A phenylalanine on a helix of the target, a thioesterase domain-containing protein from Brevundimonas, lay at the heart of the binding site, beside the exposed edge of a β-sheet. The starting design, a 63-residue minibinder, laid its second strand along that edge and its second helix against the phenylalanine.

Target sequence: MTTAFSHPLRVRWAEVDAQGVVFNPNYFLYADVAATEFLRALGVVQTSTPDLLESYVVDARASFRAPARFDDLLDIGVRVDRIGRSSYALRIDVMRDGAVLVEVWLTYVRAVDGASIPLSETFRLALAATTSAGESSEDGKP

Starting design: MKIKRYEEFMKELDELAKKYKVKSIEVKPDEEDDNGSWSMHGAKDKKAFDEFLKILFKYVENR

In silico complex, binder last:
Amino acid sequence: MTTAFSHPLRVRWAEVDAQGVVFNPNYFLYADVAATEFLRALGVVQTSTPDLLESYVVDARASFRAPARFDDLLDIGVRVDRIGRSSYALRIDVMRDGAVLVEVWLTYVRAVDGASIPLSETFRLALAATTSAGESSEDGKP
Amino acid sequence: MKIKRYEEFMKELDELAKKYKVKSIEVKPDEEDDNGSWSMHGAKDKKAFDEFLKILFKYVENR
Repeated sequence: MTTAFSHPLRVRWAEVDAQGVVFNPNYFLYADVAATEFLRALGVVQTSTPDLLESYVVDARASFRAPARFDDLLDIGVRVDRIGRSSYALRIDVMRDGAVLVEVWLTYVRAVDGASIPLSETFRLALAATTSAGESSEDGKP
Repeated sequence: MKIKRYEEFMKELDELAKKYKVKSIEVKPDEEDDNGSWSMHGAKDKKAFDEFLKILFKYVENR
């Protein structure tokens, strides 16, 4: 594994309490921003807008190790955890200087009028390509 | 993280789970050896996550 997506984000005043510590729920918003940038980097904002607009979070979990503070420069790593028929899951790590502060899991389902529908082939292939890129097809072997 | 008015907070989460048919919501605030966690599982309505976040902001934002 030699390539991973990461989104830089500087903590702003609007996101912190009076002590300069990020309000805990803002980590979900950071994860959402980074997930969107991840999907944009895959080109799916242009090719698969219906998938994105028709998807919503059905499962969310965050586990906290340490707080972020005002003016921290965070690196938010995003990867595909699982691809289902109508759903996909992202694992998102909020990091500072290489240390994970918060681990986030988000699972999305595509649904219209209350009924799940399959992810489009284009979208599924775009997500799957990130797991194939994680194979060491580049270098790495004698 | 700290939770204000814990009984009201849990009541709102229970009401959210019923209204949006969420299978479970878990909230583990900070304690001695635990930095806490939040989870929402099995939402059946697209509004559930946004409403979950609103409740979190309501009870965590004011110190």

All structures and outcomes described here were predicted by a computational model, and none was tested experimentally. Each mutant was made from the working design, the best one up to that point, and compared with it.

## Mutant 1: W38F

W38F, in the binder's second strand, was predicted to bind better and became the working design. The tryptophan had rested against target Asn24, Phe28 and Phe64 and hydrogen-bonded to Asn24. Phenylalanine gave up that bond but kept the packing, reached target Pro25 as well, and preserved the backbone pairing with target Ala62. The smaller, nonpolar ring probably fitted this largely hydrophobic patch well enough to outweigh the lost bond.

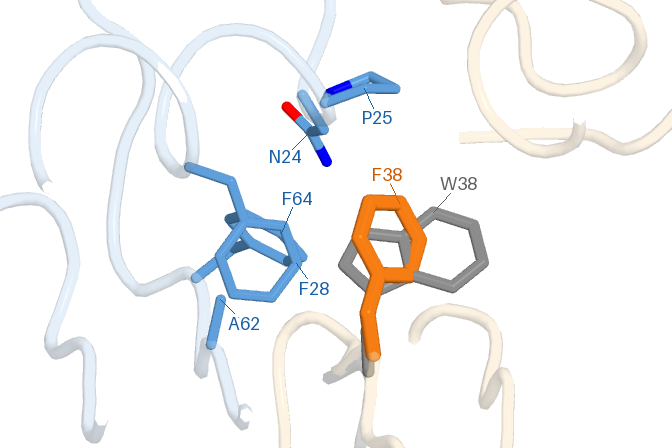
W38F, with the old side chain in gray, the new one in orange, and target Asn24, Pro25, Phe28, Ala62 and Phe64 in blue. These views use one predicted model apiece and draw its polar contacts as dashes; the text goes by what most predictions agree on, which may be fewer bonds.

## Mutant 2: N35D

Predicted binding was about the same with N35D, which was not kept. Binder Asn35, in the loop before the second strand, had touched target Phe64 and Arg65 and hydrogen-bonded to their backbone. Aspartate, similar in shape but lacking the amide donor, retained only the packing, so those bonds appeared to contribute little.

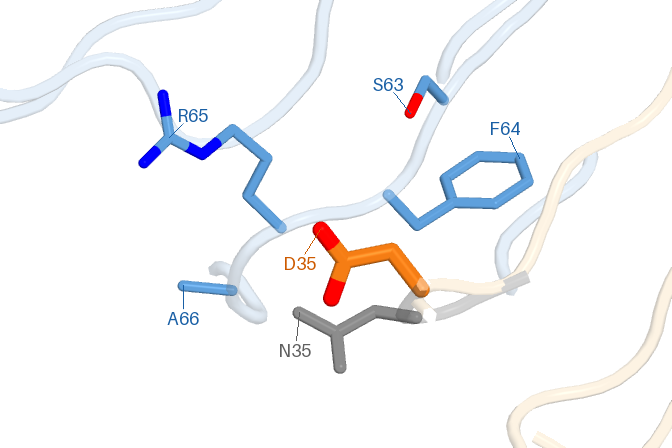
N35D beside target Ser63, Phe64, Arg65 and Ala66.

## Mutant 3: A43P

The A43P mutant was predicted to bind far worse and was discarded. Just past the second strand, binder Ala43 had formed a backbone hydrogen bond with target Val58. Proline still touched Val58, but that bond disappeared, as did the one from binder Gly42 to target Asp59. Having no amide hydrogen and a constrained backbone, proline probably disrupted this end of the pairing.

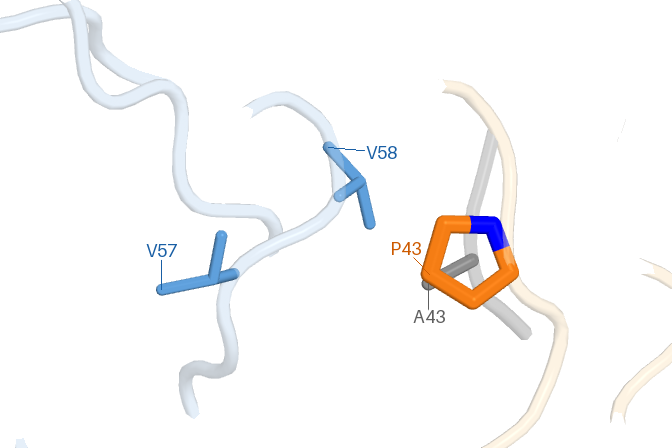
A43P next to target Val57 and Val58.

## Mutant 4: G42Y

With G42Y, the design was predicted to bind much worse, and glycine stayed. The backbone of binder Gly42 had bonded to target Val58 and Asp59. Tyrosine held the Val58 bond, lost the Asp59 bond and gained no packing with its ring; farther off, binder Asn35 lost its bond to target Arg65. The loop may have needed a conformation that glycine adopts more easily.

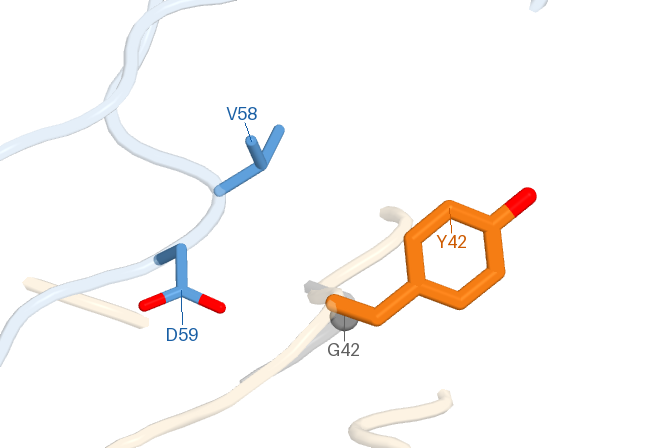
G42Y with target Val58 and Asp59.

## Mutant 5: G36V

G36V, at the start of the binder's second strand, was predicted to bind worse and was dropped. Valine kept glycine's backbone bond to target Phe64 and added packing against it. However, neighboring binder Asn35 lost its contacts with target Phe64 and Arg65, suggesting that the branched side chain gained its place by displacing the loop.

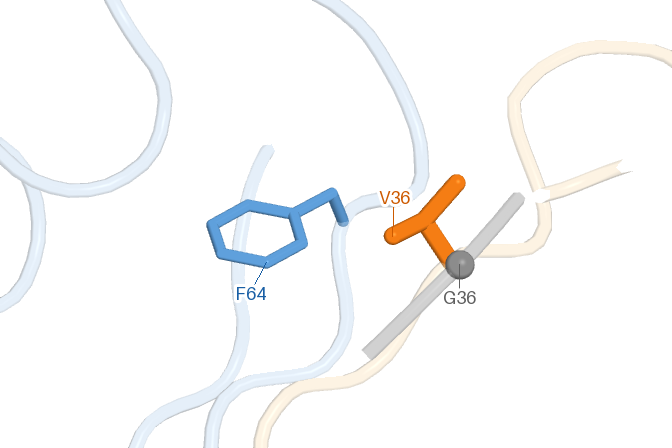
G36V alongside target Phe64.

## Mutant 6: F38S+F57I

Combining F38S+F57I gave a mutant predicted to bind far worse, and neither change was retained. On the binder's strand, Ser38 still met target Phe28, Ala62 and Phe64 but no longer reached Asn24 or Pro25. On its helix, Ile57 kept target Pro25 and lost Asn26 and Leu29. Other helix residues gained contacts, while the binder's loops lost some. Removing both rings probably left the interface poorly filled, although the cost could not be divided between them.

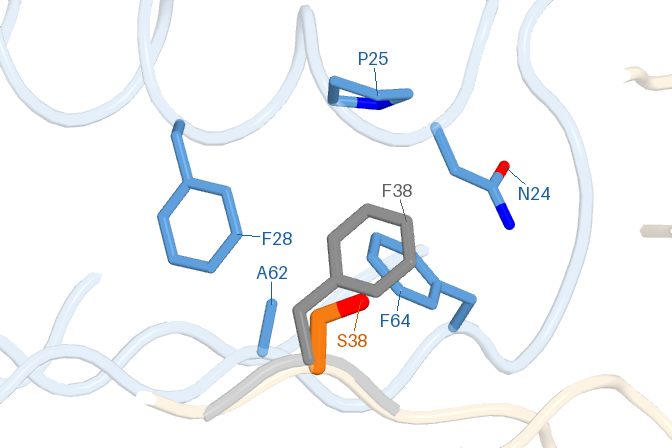
F38S among target Asn24, Pro25, Phe28, Ala62 and Phe64.

## Mutant 7: D34N+L53I

The D34N+L53I mutant was predicted to bind better, and both changes joined W38F in the working design. In the binder's loop, Asp34 had made no steady target contact, whereas Asn34 bonded through its backbone to target Asn24. In the helix, Ile53 kept leucine's contact with target Phe28 and added Leu29. Binder Phe49 also reached target Leu106, and binder Phe52 met Phe28. Removing a charge may have let the loop settle, and isoleucine's different branching may have seated the helix more snugly, but neither change was tried alone.

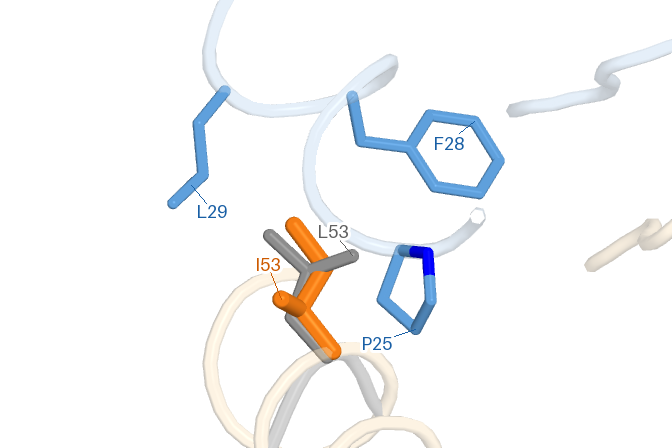
L53I near target Pro25, Phe28 and Leu29.

## Mutant 8: D45N

D45N left predicted binding essentially unchanged and was not adopted. Both aspartate and asparagine at this binder loop position only grazed target Tyr56, so the charge presumably had little bearing on the interface.

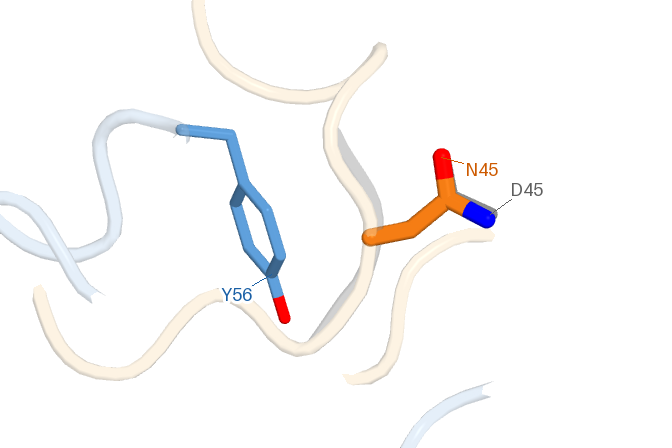
D45N and target Tyr56.

## Mutant 9: N35M+A43V

With N35M+A43V, the binder was predicted to bind far worse, and the pair was set aside. Binder Met35 still lay against target Phe64 and Arg65 but lost the bond to the Arg65 backbone, while binder Val43 kept alanine's contacts with target Val58. Elsewhere, binder Phe52 left target Phe28 and binder Arg63 met target Gln19. These modest shifts did not explain so large a decline, though extra bulk at either end of the strand may have contributed.

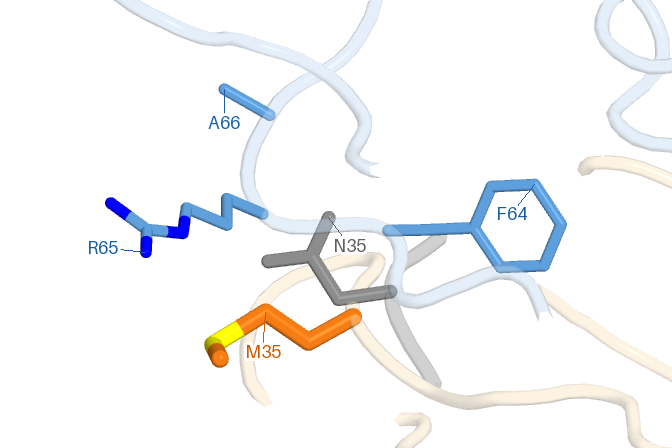
N35M beside target Phe64, Arg65 and Ala66.

## Mutant 10: S37Y+F49L

S37Y+F49L was predicted to bind about as well as the working design, which stayed in place. On the binder's strand, Ser37 had only brushed the target, whereas Tyr37 lay against target Arg61 and Ser63. On the helix, Leu49 kept target Val57 but lost Phe28, Ala60 and Leu106, and binder Phe52 and Val60 also lost packing. Gains and losses may have cancelled, or neither may have mattered much.

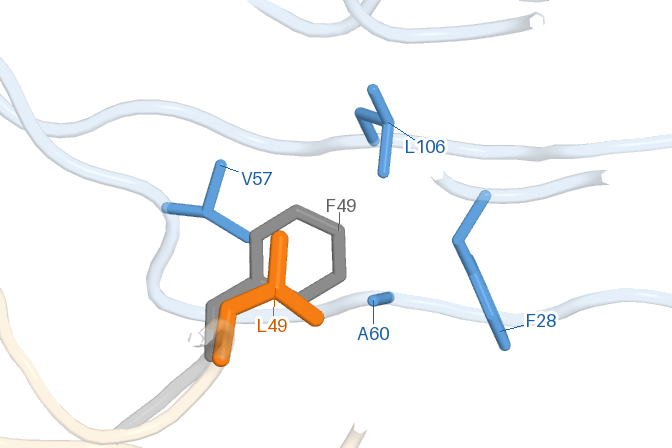
F49L with target Phe28, Val57, Ala60 and Leu106.

## Mutant 11: A43Y+K46Y

The loop mutant A43Y+K46Y was predicted to bind much worse and went no further. Binder Tyr46 touched target Tyr56, as lysine had. Binder Tyr43 touched target Val58 but lost the backbone bond to it, and binder Gly42 lost its bonds to target Val58 and Asp59. Binder Phe52 also parted from target Phe28. As with A43P, this end of the pairing seemed to have frayed, plausibly through crowding at position 43, although K46Y could have shared the blame.

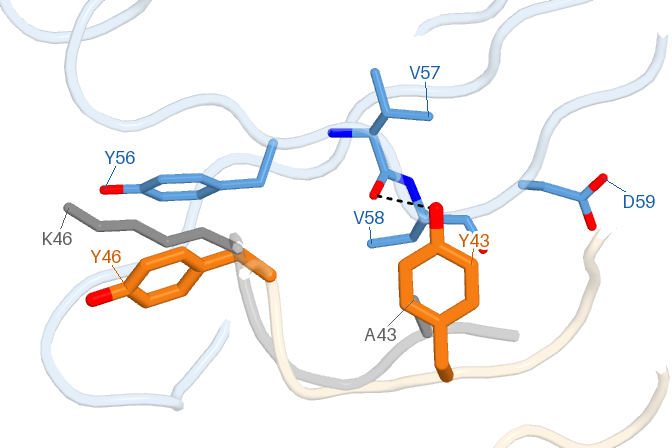
A43Y+K46Y along target Tyr56, Val57, Val58 and Asp59.

## Mutant 12: F57K

F57K, in the binder's second helix, made no appreciable difference to predicted binding and was not carried forward. Phenylalanine had covered target Pro25, Asn26 and Leu29. Lysine kept the Pro25 contact, lost Leu29 and hydrogen-bonded to Asn26. Its hydrocarbon stem and polar tip apparently suited this mixed surface about as well as the ring.

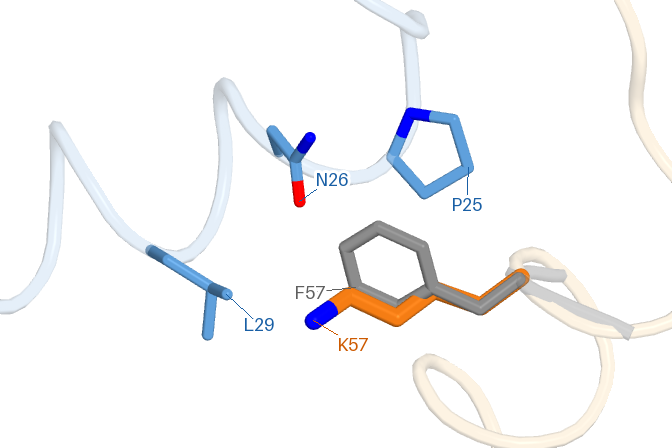
F57K near target Pro25, Asn26 and Leu29.

## Mutant 13: N35W

The N35W mutant was predicted to bind worse, so asparagine remained. Tryptophan stayed against target Phe64 and Arg65 without bonding to the Arg65 backbone, and binder Asn34 lost its bond to target Asn24. Because aspartate had given up the Arg65 bond harmlessly, disturbance of the loop by a bulky ring was the likelier cause.

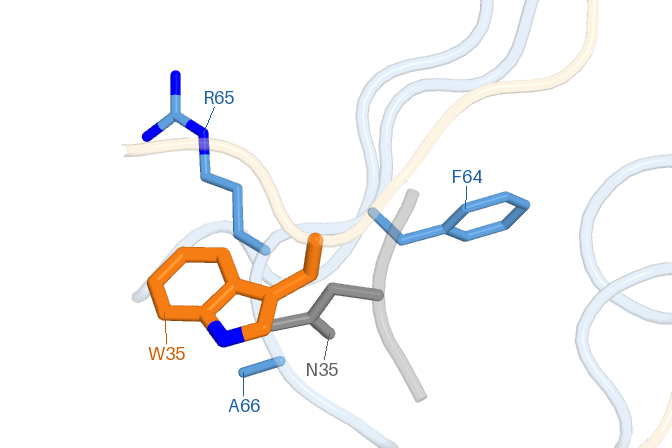
N35W next to target Phe64, Arg65 and Ala66.

## Mutant 14: K44R+N62L

K44R+N62L yielded a design predicted to bind worse, and both changes were dropped. Binder loop position 44 scarcely reached target Tyr56 with either side chain. Near the binder's C-terminus, Asn62 had touched target Asp17 and Phe23 and hydrogen-bonded to Asp17 and the backbone of Val21 and Val22. Leucine retained only the Phe23 contact, and binder Asn34 lost its bond to target Asn24. The missing polar network was the more plausible explanation, though N62L was not tried alone.

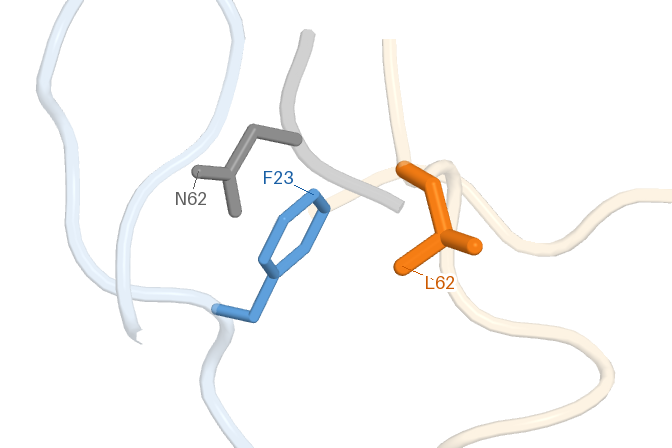
N62L beside target Phe23, with the old binder laid onto the new pose.

## Mutant 15: V60F

With V60F, just beyond the second helix, the binder was predicted to bind worse, and valine was kept. Both side chains touched target Pro25, so the ring found no new partner. Meanwhile binder Asn34 lost its bond to target Asn24, and binder Asn62 lost hold of target Asp17. The added volume may have pushed these polar groups out of position.

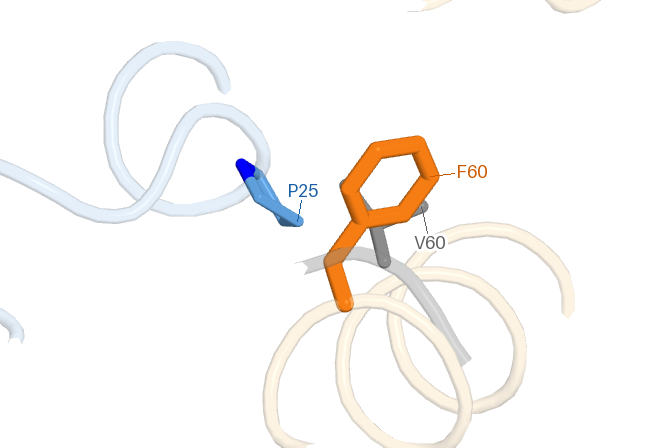
V60F against target Pro25.

## Mutant 16: A43S

For A43S, predicted binding was about level, and the working design kept alanine. Serine preserved both the backbone bond and the packing with target Val58. Set beside the mutants carrying proline, valine or tyrosine here, this suggested that small size and an available backbone amide mattered more than polarity.

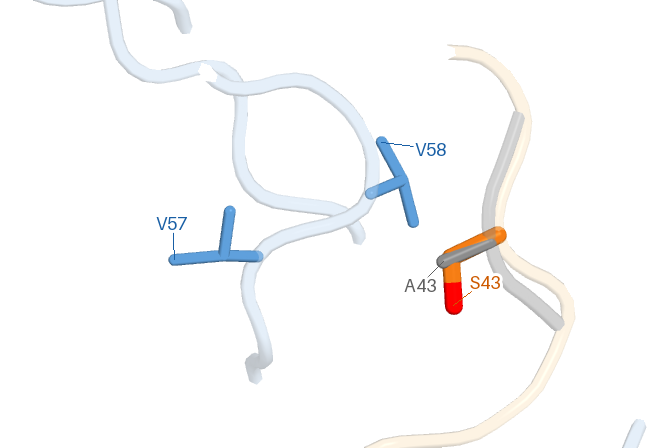
A43S alongside target Val57 and Val58.

## Mutant 17: F49V

F49V was predicted to bind much as before and was not adopted. Like leucine at this binder helix position, valine held target Val57 while losing Phe28, Ala60 and Leu106. The ring's wider reach thus appeared dispensable, a reminder that an extensive contact need not be an important one.

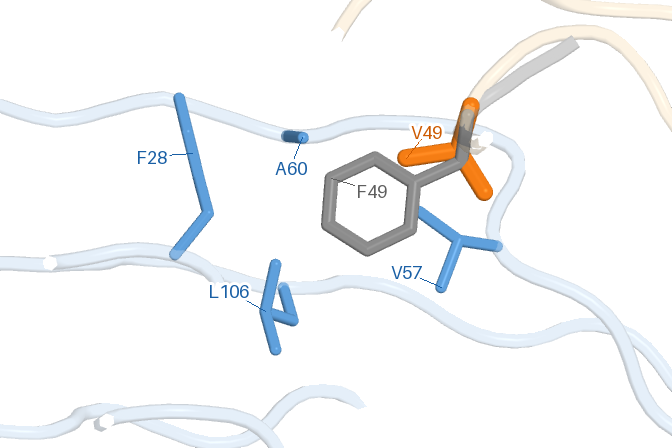
F49V among target Phe28, Val57, Ala60 and Leu106.

## Mutant 18: F38R+L56V

The F38R+L56V mutant was predicted to bind far worse and was rejected. Binder Phe38 had nestled against target Asn24, Phe28 and Phe64, and Leu56, on the binder's helix, against target Pro25 and Phe28. The mutant could not be placed reliably on the target, so its contacts were unknown. Introducing a charge into a hydrophobic patch while shortening another side chain there probably undermined the packing, but the two effects were not separated.

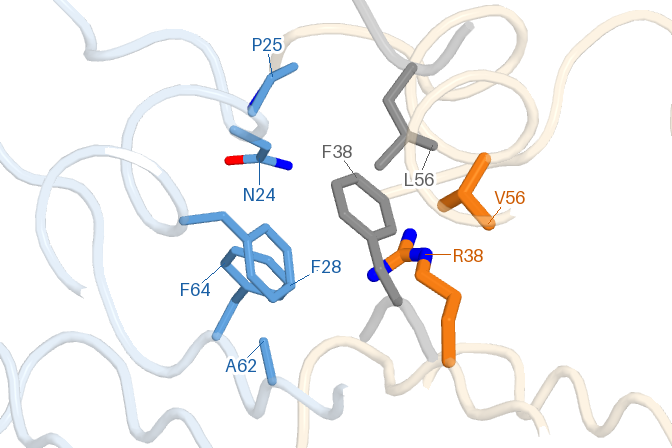
F38R+L56V with target Asn24, Pro25, Phe28, Ala62 and Phe64.

## What the target favored

The best design was mutant 7, carrying D34N+W38F+L53I relative to the start. It was predicted to bind far better than the starting design, and its interface was modelled with confidence.

Final design: MKIKRYEEFMKELDELAKKYKVKSIEVKPDEEDNNGSFSMHGAKDKKAFDEFIKILFKYVENR

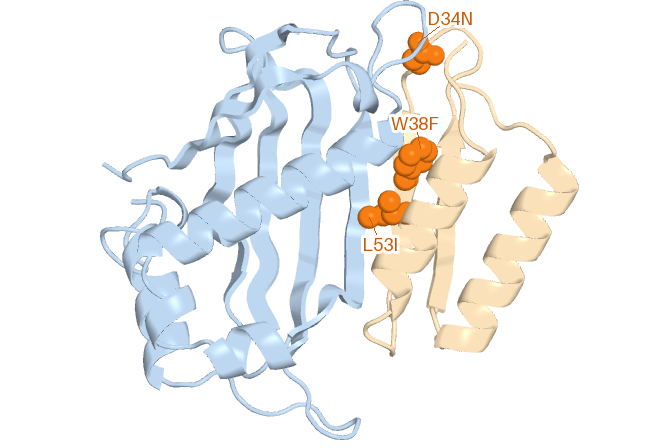
The whole final complex, with the target in pale blue, the binder in pale orange and the side chains changed by D34N+W38F+L53I as orange spheres.

The predictions favored a binder that extended the target's sheet, with backbone bonds from binder positions 36, 38 and 40 to target Phe64, Ala62 and Ala60, and from 42 and 43 to Val58. Small residues suited the ends of this segment: glycine at 36 and 42, and alanine or serine at 43. Proline at 43 and added bulk at either end were disfavored.

Over the hydrophobic patch around target Phe28, the predictions preferred phenylalanine to tryptophan at binder position 38, and double mutants placing serine or arginine there fared far worse. Nonpolar helix residues completed the cover, including Leu56 and Ile53, the latter favored in company with Asn34. Binder position 49 tolerated smaller aliphatic side chains, and 57 accepted lysine.

At the rim, the predictions favored compact binder residues: asparagine or aspartate at 35, valine at 60, and probably a hydrogen-bonding asparagine at 62, facing target Asp17. Large rings at 35 or 60 were best avoided, since in the models they gained no partners and cost nearby hydrogen bonds.